Client: The target is a DUF2799 domain-containing protein from Dickeya: MTKVMVLTALILSLTGCQTAPDITCNNDGNRFWYEAGYNDATSGAIVKDNETLSEWSGRPEIDRHAYLAGYRAGQMELCHTDTLANWGSSGKPFPSGCDSVQDTEKLRKIWQSAIDQTHISAKS

The starting nanobody, numbered sequentially, is: QVQLQESGGGLVQAGGSLRLSCAASGSTSRIFVMGWYRQAPGKEREFVAGIYIPGITNYADSVKGRFTISRDNDTVYLQMNSLKPEDTAVYYCAAAKRMVRISGLDYDYWGQGTQVTVSS

The two are predicted to dock like this:
């Protein structure tokens, strides 16, 4: 049985850095801040300012553009009717990242209906 | 739901070394940050070291230069060199699936702890 992973790894390494310095040559740092933003959004946290990002990571410099890109990606993943119905059914507060999306009023109603059902069940 | 299991603790002479390991099991996808804490008898639990990814780490001042945190996926390690009797404590592994203050106490998952005893 032939392993395909070796060929894939070789292709990825060839598409790495070029002679010119740019954002692609700093993918590890960019990926970290992107993941920080994504994890904040999908965990329901409010977007953090630069001082908070620096304090919490223990790093004096942050990549705010990568952080915000990740945050927006997390918003796009979390802020839907079915995901927020599940969120509310789990008893979680309305996610801060969903306050700023286009359909926030509709999403809050879906979430509120699900969260109310949890409180009714808890009282029984 | 994540469960954390520490290993590698034990009795060691001052100046010696130990390597702690902590393996996560259960729903371990997207563990974002892992850390080590310790609690000596009669003292409060204190931060030792934390890691997001290689190169994004933080250490308590009391262990800087002697301890090294490292991570391989959902397993975190603590290499402890030049151990002192003051390092005697129960060492706890911690993890979170979200960004938390790396040196704080807001981690979501905690291990049962492993005893490290440093004798003179």
């Amino acid at each position: 049985m032939t392993k395909v992973m070796v060929l894939t790894a070789l292709i990825l390494s060839l598409t790495g850095c070029q002679t010119a310095p740019d954002i692609t040559c700093n993918n590890d740092g960019n990926r970290f801040w992107y993941e920080a933003g994504y994890n904040d959004a999908t965990s329901g946290a409010i977007v953090k300012d630069n001082e908070t990002l620096s304090e919490w990571s223990g790093r004096p410099e942050i990549d705010r553009h990568a952080y915000l890109a990740g945050y927006r990606a997390g918003q796009m993943e979390l802020c839907h009717t079915d995901t927020l119905a599940n969120w509310g059914s789990s008893g979680k507060p309305f996610p801060s990242g969903c306050d700023s999306v286009q359909d926030t009023e509709k999403l809050r109603k879906i979430w509120q209906s699900a969260i109310d059902q949890t409180h009714i069940s808890a009282k029984s | 739901q994540v469960q954390l299991q520490e290993s590698g603790g034990g009795l060691v002479q001052a100046g010696g070394s130990l390597r702690l390991s902590c393996a996560a099991s259960g729903s371990t996808s997207r563990i974002f940050v892992m850390g080590w804490y310790r609690q000596a008898p009669g003292k409060e639990r204190e931060f030792v070291a934390g890691i997001y990814i290689p190169g994004i780490t933080n250490y308590a001042d009391s262990v800087k230069g002697r301890f090294t945190i490292s991570r391989d996926n959902d397993t975190v390690y603590l290499q402890m060199n030049s151990l002192k009797p003051e390092d005697t404590a129960v060492y706890y592994c911690a993890a979170a699936k979200r960004m938390v203050r790396i040196s704080g106490l807001d981690y979501d998952y905690w291990g049962q702890g492993t005893q490290v005893t440093v004798s003179s």

Consultant: Every structure and effect here is computed, and none has been confirmed by experiment.

Client: What happens with Tyr52Thr and Ile56Pro together?

Consultant: Both sit in the binder's CDR2 loop. Tyr52 rests against target Phe32 and Ser57 and hydrogen-bonds to the backbone of target Trp56, while Ile56 touches target Phe32 and Arg59. The calculation strongly disfavors this candidate and finds no reliable binding arrangement. Threonine gives up a broad ring and proline constrains the backbone, so either could be responsible.

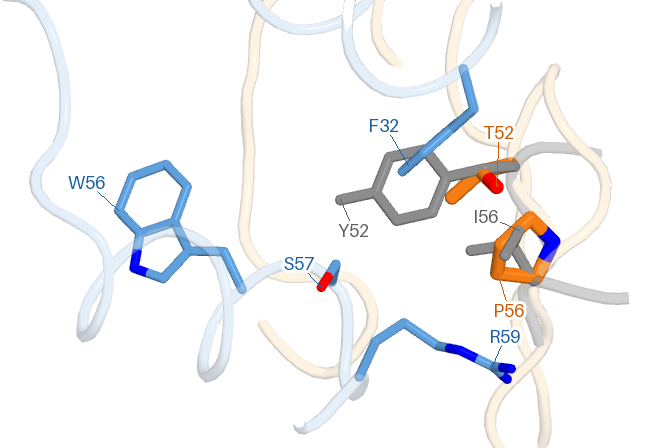
Tyr52Thr and Ile56Pro laid onto the parent's pose near target Phe32, Trp56, Ser57 and Arg59, with old side chains gray, new ones orange and target residues blue. Each close-up shows one of several predicted models, with close polar atoms joined by dashes; the text goes by what most predictions agree on, which may be fewer bonds.

Client: How about Phe32Leu in the binder?

Consultant: This CDR1 ring lies against a helical patch made of the target's own Phe32, Glu35, Ala36 and Asn39. The candidate is predicted to bind far more weakly, with no trustworthy placement. Leucine is hydrophobic too, but probably cannot cover the patch as a flat ring does.

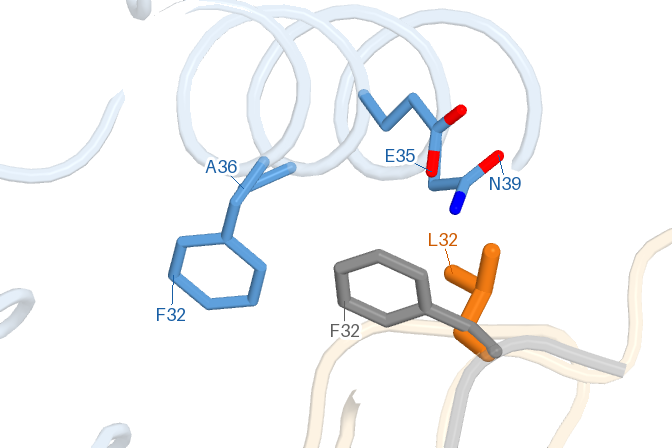
Binder Phe32Leu laid onto the parent's pose beside target Phe32, Glu35, Ala36 and Asn39.

Client: And Arg101Lys?

Consultant: Binder Arg101, in CDR3, forms a salt bridge with target Glu55 and leans on target Trp56. Lysine is disfavored by the calculation, and its docking is uncertain. The charge survives, so the loss may lie in arginine's longer reach and flat guanidinium group, which suit both a carboxylate and an aromatic neighbor.

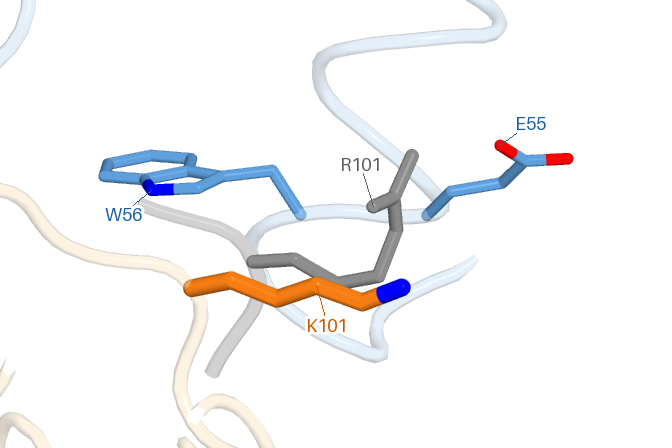
Arg101Lys with target Glu55 and Trp56.

Client: What about Tyr52Leu with Asn58Leu?

Consultant: Binder Tyr52 has its contacts with target Phe32, Trp56 and Ser57, whereas binder Asn58, also in CDR2, only grazes target Gly58. Much weaker binding is predicted, and no convincing complex emerges. Losing the ring at 52 is a plausible cause, though the two replacements cannot be separated.

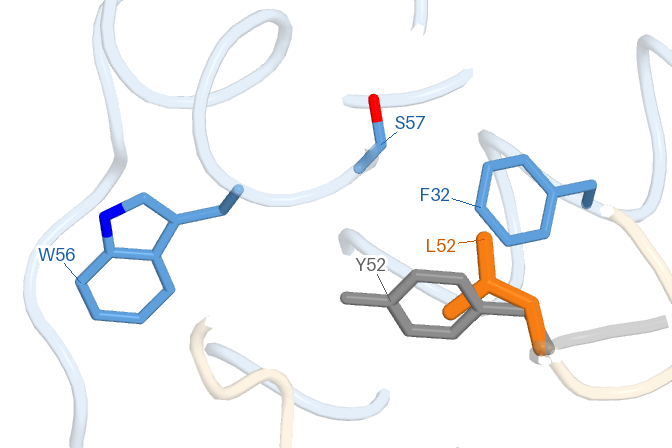
Tyr52Leu laid onto the parent's pose near target Phe32, Trp56 and Ser57.

Client: Suppose we combine Tyr52Phe and Pro54Phe.

Consultant: The first removes the hydroxyl from the binder ring beside target Phe32, Trp56 and Ser57. The second replaces a CDR2 proline with no lasting target contact. The calculation favors this candidate, and it becomes the parent sequence.

Binder Phe52 still touches target Phe32 and Ser57 but loses the hydrogen bond to Trp56. Binder Phe54 reaches target Arg31, Phe32 and Glu35. Meanwhile binder Ile53 trades target Phe32 for Glu35, and binder Met99 leaves target Leu53. The added ring probably covers more of the helix, although the credit belongs to the pair.

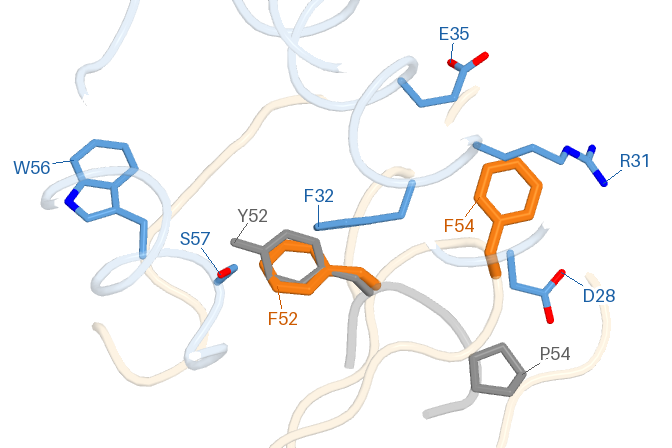
Tyr52Phe and Pro54Phe with target Asp28, Arg31, Phe32, Glu35, Trp56 and Ser57.

Client: On that background, what do Phe32Leu and Arg101His do?

Consultant: Binder Phe32 covers target Phe32, Glu35, Ala36 and Asn39, and binder Arg101 engages target Glu55 and Trp56. The pair is heavily disfavored by the calculation, leaving no dependable pose. Leucine was already costly alone, so histidine's share is unknown, though it is shorter than arginine and usually uncharged.

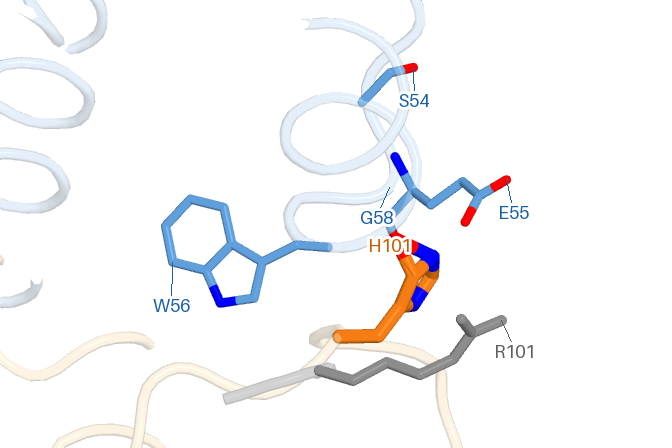
Arg101His with target Ser54, Glu55, Trp56 and Gly58.

Client: What does Ile53Ser change?

Consultant: Binder Ile53 sits between the two CDR2 phenylalanines and presses against target Glu35. The prediction is for far weaker binding. Serine scarcely reaches Glu35, and a new contact between binder Arg30 and target Tyr38 does not compensate. Isoleucine's bulk may fill space against the glutamate's carbon chain or support the neighboring rings.

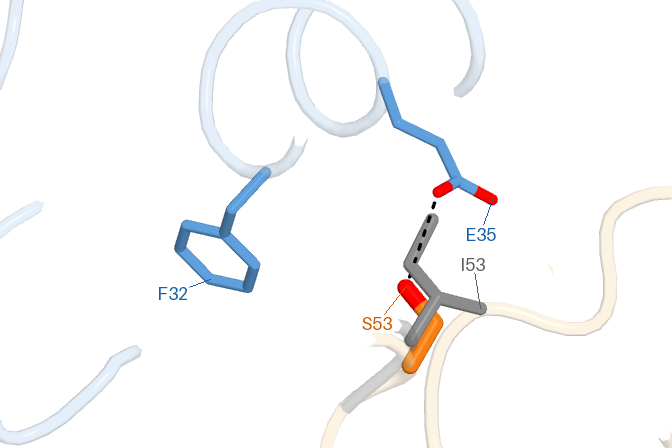
Ile53Ser with target Phe32 and Glu35.

Client: How does binder Phe32Tyr fare?

Consultant: It adds a hydroxyl to the ring facing target Phe32, Glu35, Ala36 and Asn39. The calculation disfavors it strongly and cannot place the binder with confidence. Being aromatic is evidently not enough. The site may lack room for the hydroxyl, or bury it without a partner.

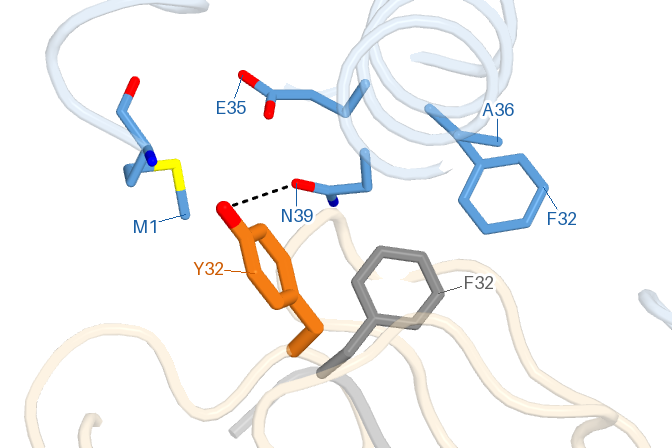
Binder Phe32Tyr with target Met1, Phe32, Glu35, Ala36 and Asn39.

Client: And Arg101Lys in the present parent sequence?

Consultant: Binder Arg101 still pairs with target Glu55 and lies against Trp56. This time lysine is predicted to bind much more weakly, again without a settled arrangement. Seeing a loss in both backgrounds suggests that arginine's shape matters as well as its charge.

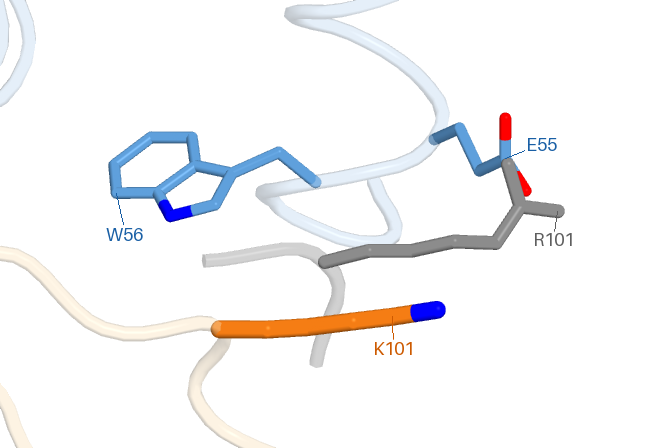
Arg101Lys beside target Glu55 and Trp56.

Client: What comes of Ile53Trp with Met99Tyr?

Consultant: Binder Ile53 touches target Glu35. Binder Met99, in CDR3, contacts target Trp56 and Ser57, and its backbone hydrogen-bonds to target Asn39. This candidate is sharply disfavored by the calculation, with no credible docking. Tryptophan could crowd the helix, or tyrosine's hydroxyl could be poorly accommodated, but neither is isolated.

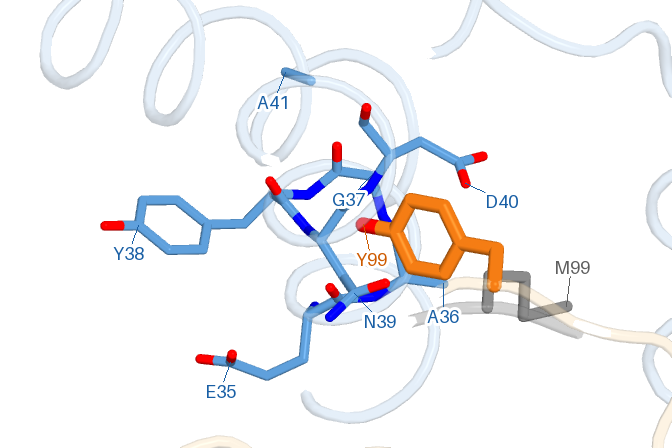
Met99Tyr laid onto the parent's pose near target Glu35, Ala36, Tyr38, Asn39 and Asp40.

Client: What about Met99Phe alone?

Consultant: It puts a rigid ring in place of the flexible binder side chain touching target Trp56 and Ser57, where the backbone bonds to Asn39. The candidate is predicted to bind far more tightly and becomes the parent sequence, keeping Phe52 and Phe54.

Binder Phe99 contacts target Ala36, Asp40, Lys48, Leu53 and Trp56, giving up Ser57 and the Asn39 bond. Binder Arg30 also gains contact with target Tyr38. The ring seems to fill a partly hydrophobic recess between the target's helical segments more completely than methionine does.

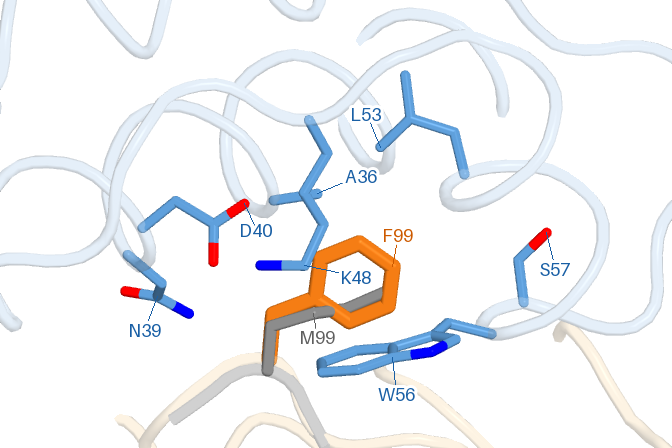
Met99Phe with target Ala36, Asn39, Asp40, Lys48, Leu53, Trp56 and Ser57.

Client: What if Arg30Asn is combined with Phe99Met?

Consultant: Binder Arg30, in CDR1, has a salt bridge to target Glu35 and rests on Tyr38, while binder Phe99 occupies that recess. The calculation disfavors the combination by a wide margin. Asn30 makes no stable contact, Met99 returns to target Asn39, Trp56 and Ser57, the binder shifts, and its Phe54 loses target Asp28. Reversing Met99Phe could explain much of this, so the value of Arg30 remains uncertain.

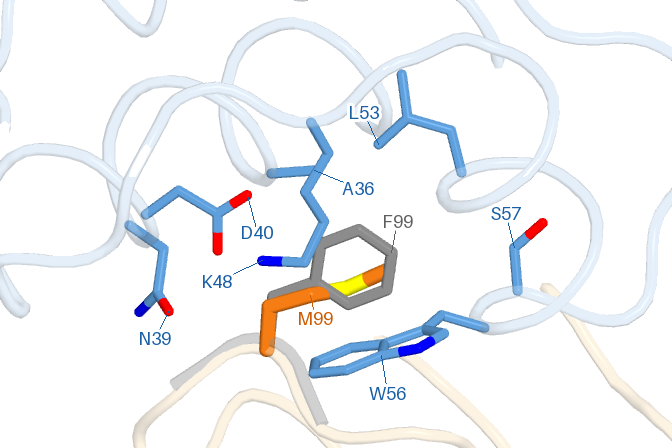
Phe99Met with target Ala36, Asn39, Asp40, Lys48, Leu53, Trp56 and Ser57.

Client: How do Ile56Tyr and Ala96Ser compare?

Consultant: Binder Ile56 touches target Phe32 and Arg59, and binder Ala96, in CDR3, has no consistent contact. Predicted binding is about the same, so the parent sequence stays. Tyr56 keeps Arg59 but loses target Phe32, Ser96 remains out of contact, and binder Phe54 picks up target Glu35. These small gains and losses may cancel.

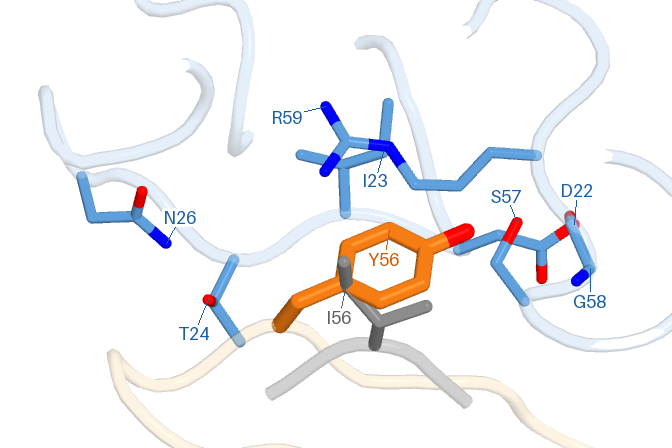
Ile56Tyr with target Asp22, Ile23, Thr24, Asn26, Ser57, Gly58 and Arg59.

Client: What is the effect of Ser29Phe?

Consultant: Binder Ser29 lies in CDR1 and has no persistent target contact. The replacement is strongly disfavored by the calculation, and no reliable complex forms. The contacts do not explain this, though a bulky ring might distort the loop carrying binder Arg30 and Phe32.

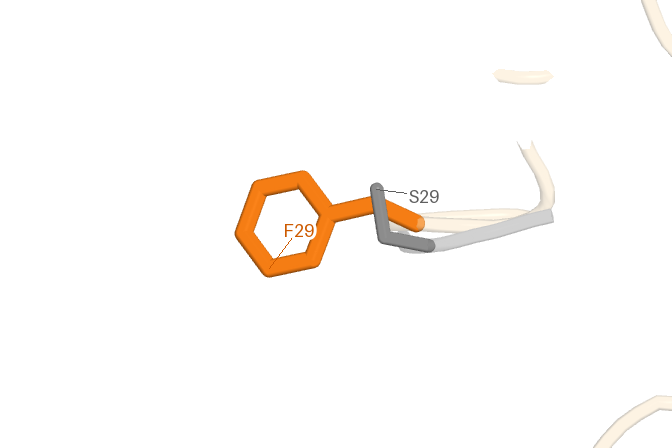
Ser29Phe laid onto the parent's pose, with no target residue close enough to draw.

Client: And binder Phe32Arg?

Consultant: The ring being replaced sits on target Phe32, Ala36, Asn39 and the acidic Glu35. Far weaker binding is predicted, with the binder's position unresolved. Arginine could in principle pair with Glu35, but this site appears to need a close nonpolar fit more than a charge.

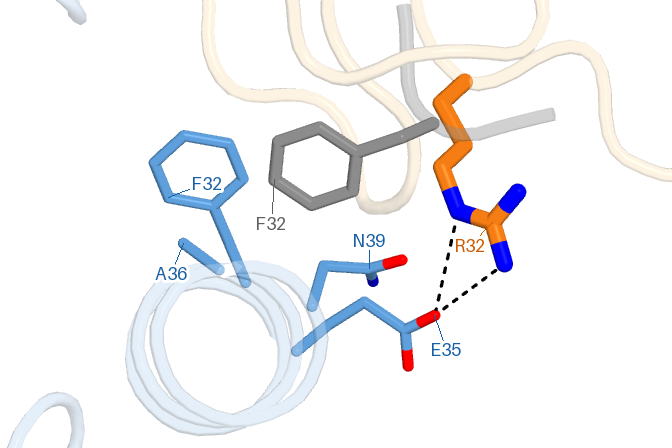
Binder Phe32Arg with target Phe32, Glu35, Ala36 and Asn39.

Client: What about binder Phe32Asn together with Val100Tyr?

Consultant: Binder Phe32 covers that same patch, and binder Val100, in CDR3, just brushes target Trp56. The calculation heavily disfavors this candidate and offers no secure placement. Small, polar asparagine probably leaves the patch uncovered. Given the other losses at position 32, little can be concluded about Tyr100.

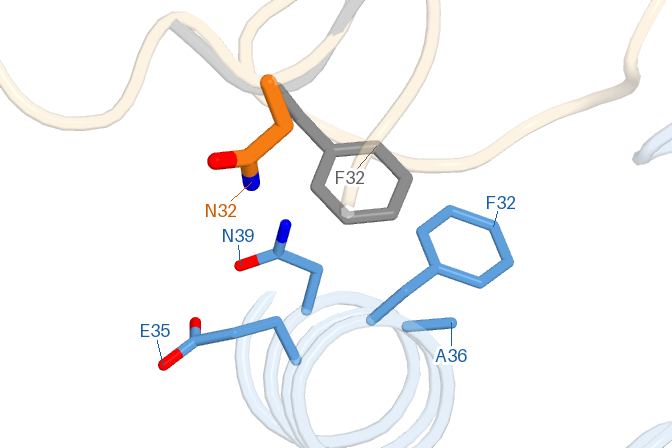
Binder Phe32Asn laid onto the parent's pose near target Phe32, Glu35, Ala36 and Asn39.

Client: How does Ile56Leu with Arg101Ile turn out?

Consultant: Binder Ile56 contacts target Phe32 and Arg59, and binder Arg101 holds target Glu55 and Trp56. The pair is predicted to bind much more weakly and has no well-defined pose. Isoleucine cannot form the salt bridge, making position 101 the likelier cause, although Leu56 may contribute.

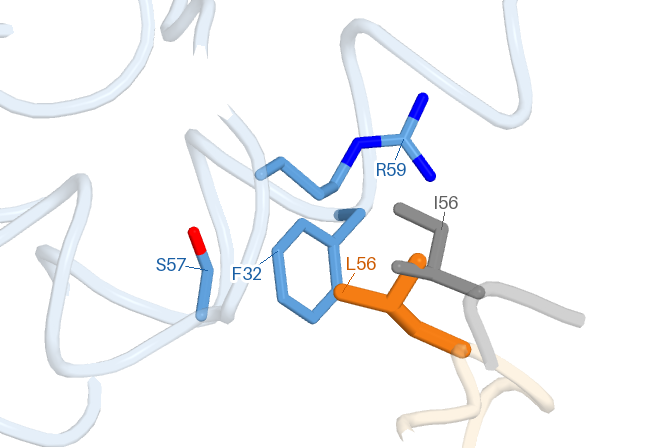
Ile56Leu with target Phe32, Ser57 and Arg59.

Client: What does Lys97Arg do?

Consultant: Binder Lys97, in CDR3, hydrogen-bonds to target Asn39 through its backbone. The calculation sees essentially no difference, and the parent sequence is retained. Arg97 makes the same bond, presumably because it does not depend on which of these side chains is present.

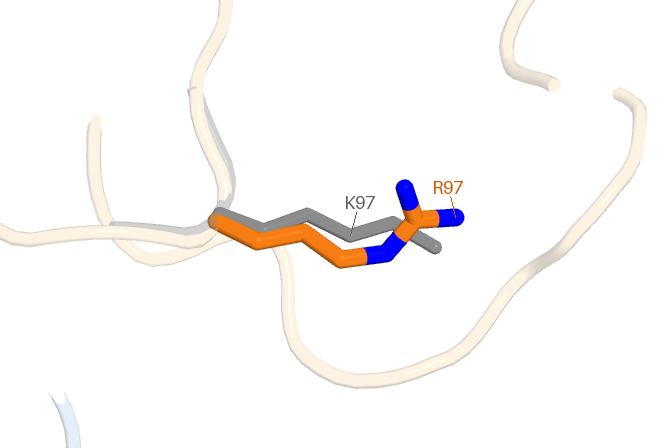
Lys97Arg, with no target residue near enough to draw.

Client: Which design comes out best overall?

Consultant: The one carrying Tyr52Phe, Pro54Phe and Met99Phe. It has a confidently modelled interface and is predicted to bind far more tightly than the starting nanobody: QVQLQESGGGLVQAGGSLRLSCAASGSTSRIFVMGWYRQAPGKEREFVAGIFIFGITNYADSVKGRFTISRDNDTVYLQMNSLKPEDTAVYYCAAAKRFVRISGLDYDYWGQGTQVTVSS

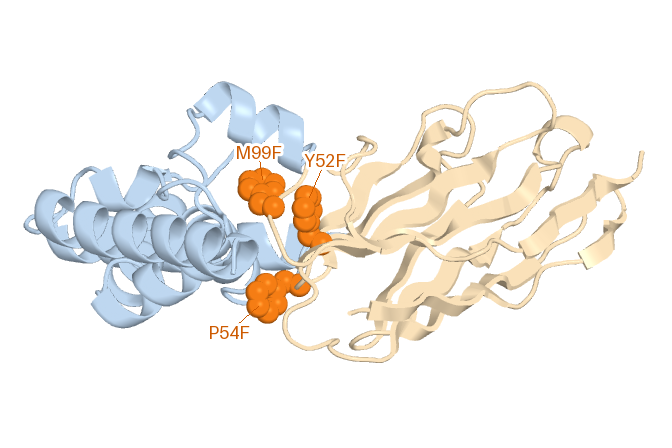
The whole final complex, with the target pale blue, the binder pale orange and side chains that differ from the start as orange spheres.

Client: So what does this target want from a binder?

Consultant: The predictions favor phenylalanine rings against its helices. Binder Phe32 fits target Phe32, Glu35, Ala36 and Asn39, and binder Phe99 fits the recess lined by Ala36, Asp40, Lys48, Leu53 and Trp56. Binder Phe52 and Phe54, favored as a pair, surround target Phe32, with binder Ile53 supplying bulk against Glu35.

They also favor arginine at binder 101, facing target Glu55 and Trp56. Binder Arg30 adds a salt bridge to target Glu35, though its worth is not isolated, and the backbones of binder Lys97 and Ile102 bond to target Asn39 and Trp56, respectively.

Arginine at binder 97 appears tolerated, as does tyrosine at 56 together with serine at 96. The predictions argue against leucine, tyrosine or arginine at 32, lysine at 101, serine at 53, phenylalanine at 29 and a return to methionine at 99. Less certainly, since it occurs only in paired replacements, they also discourage losing the ring at 52.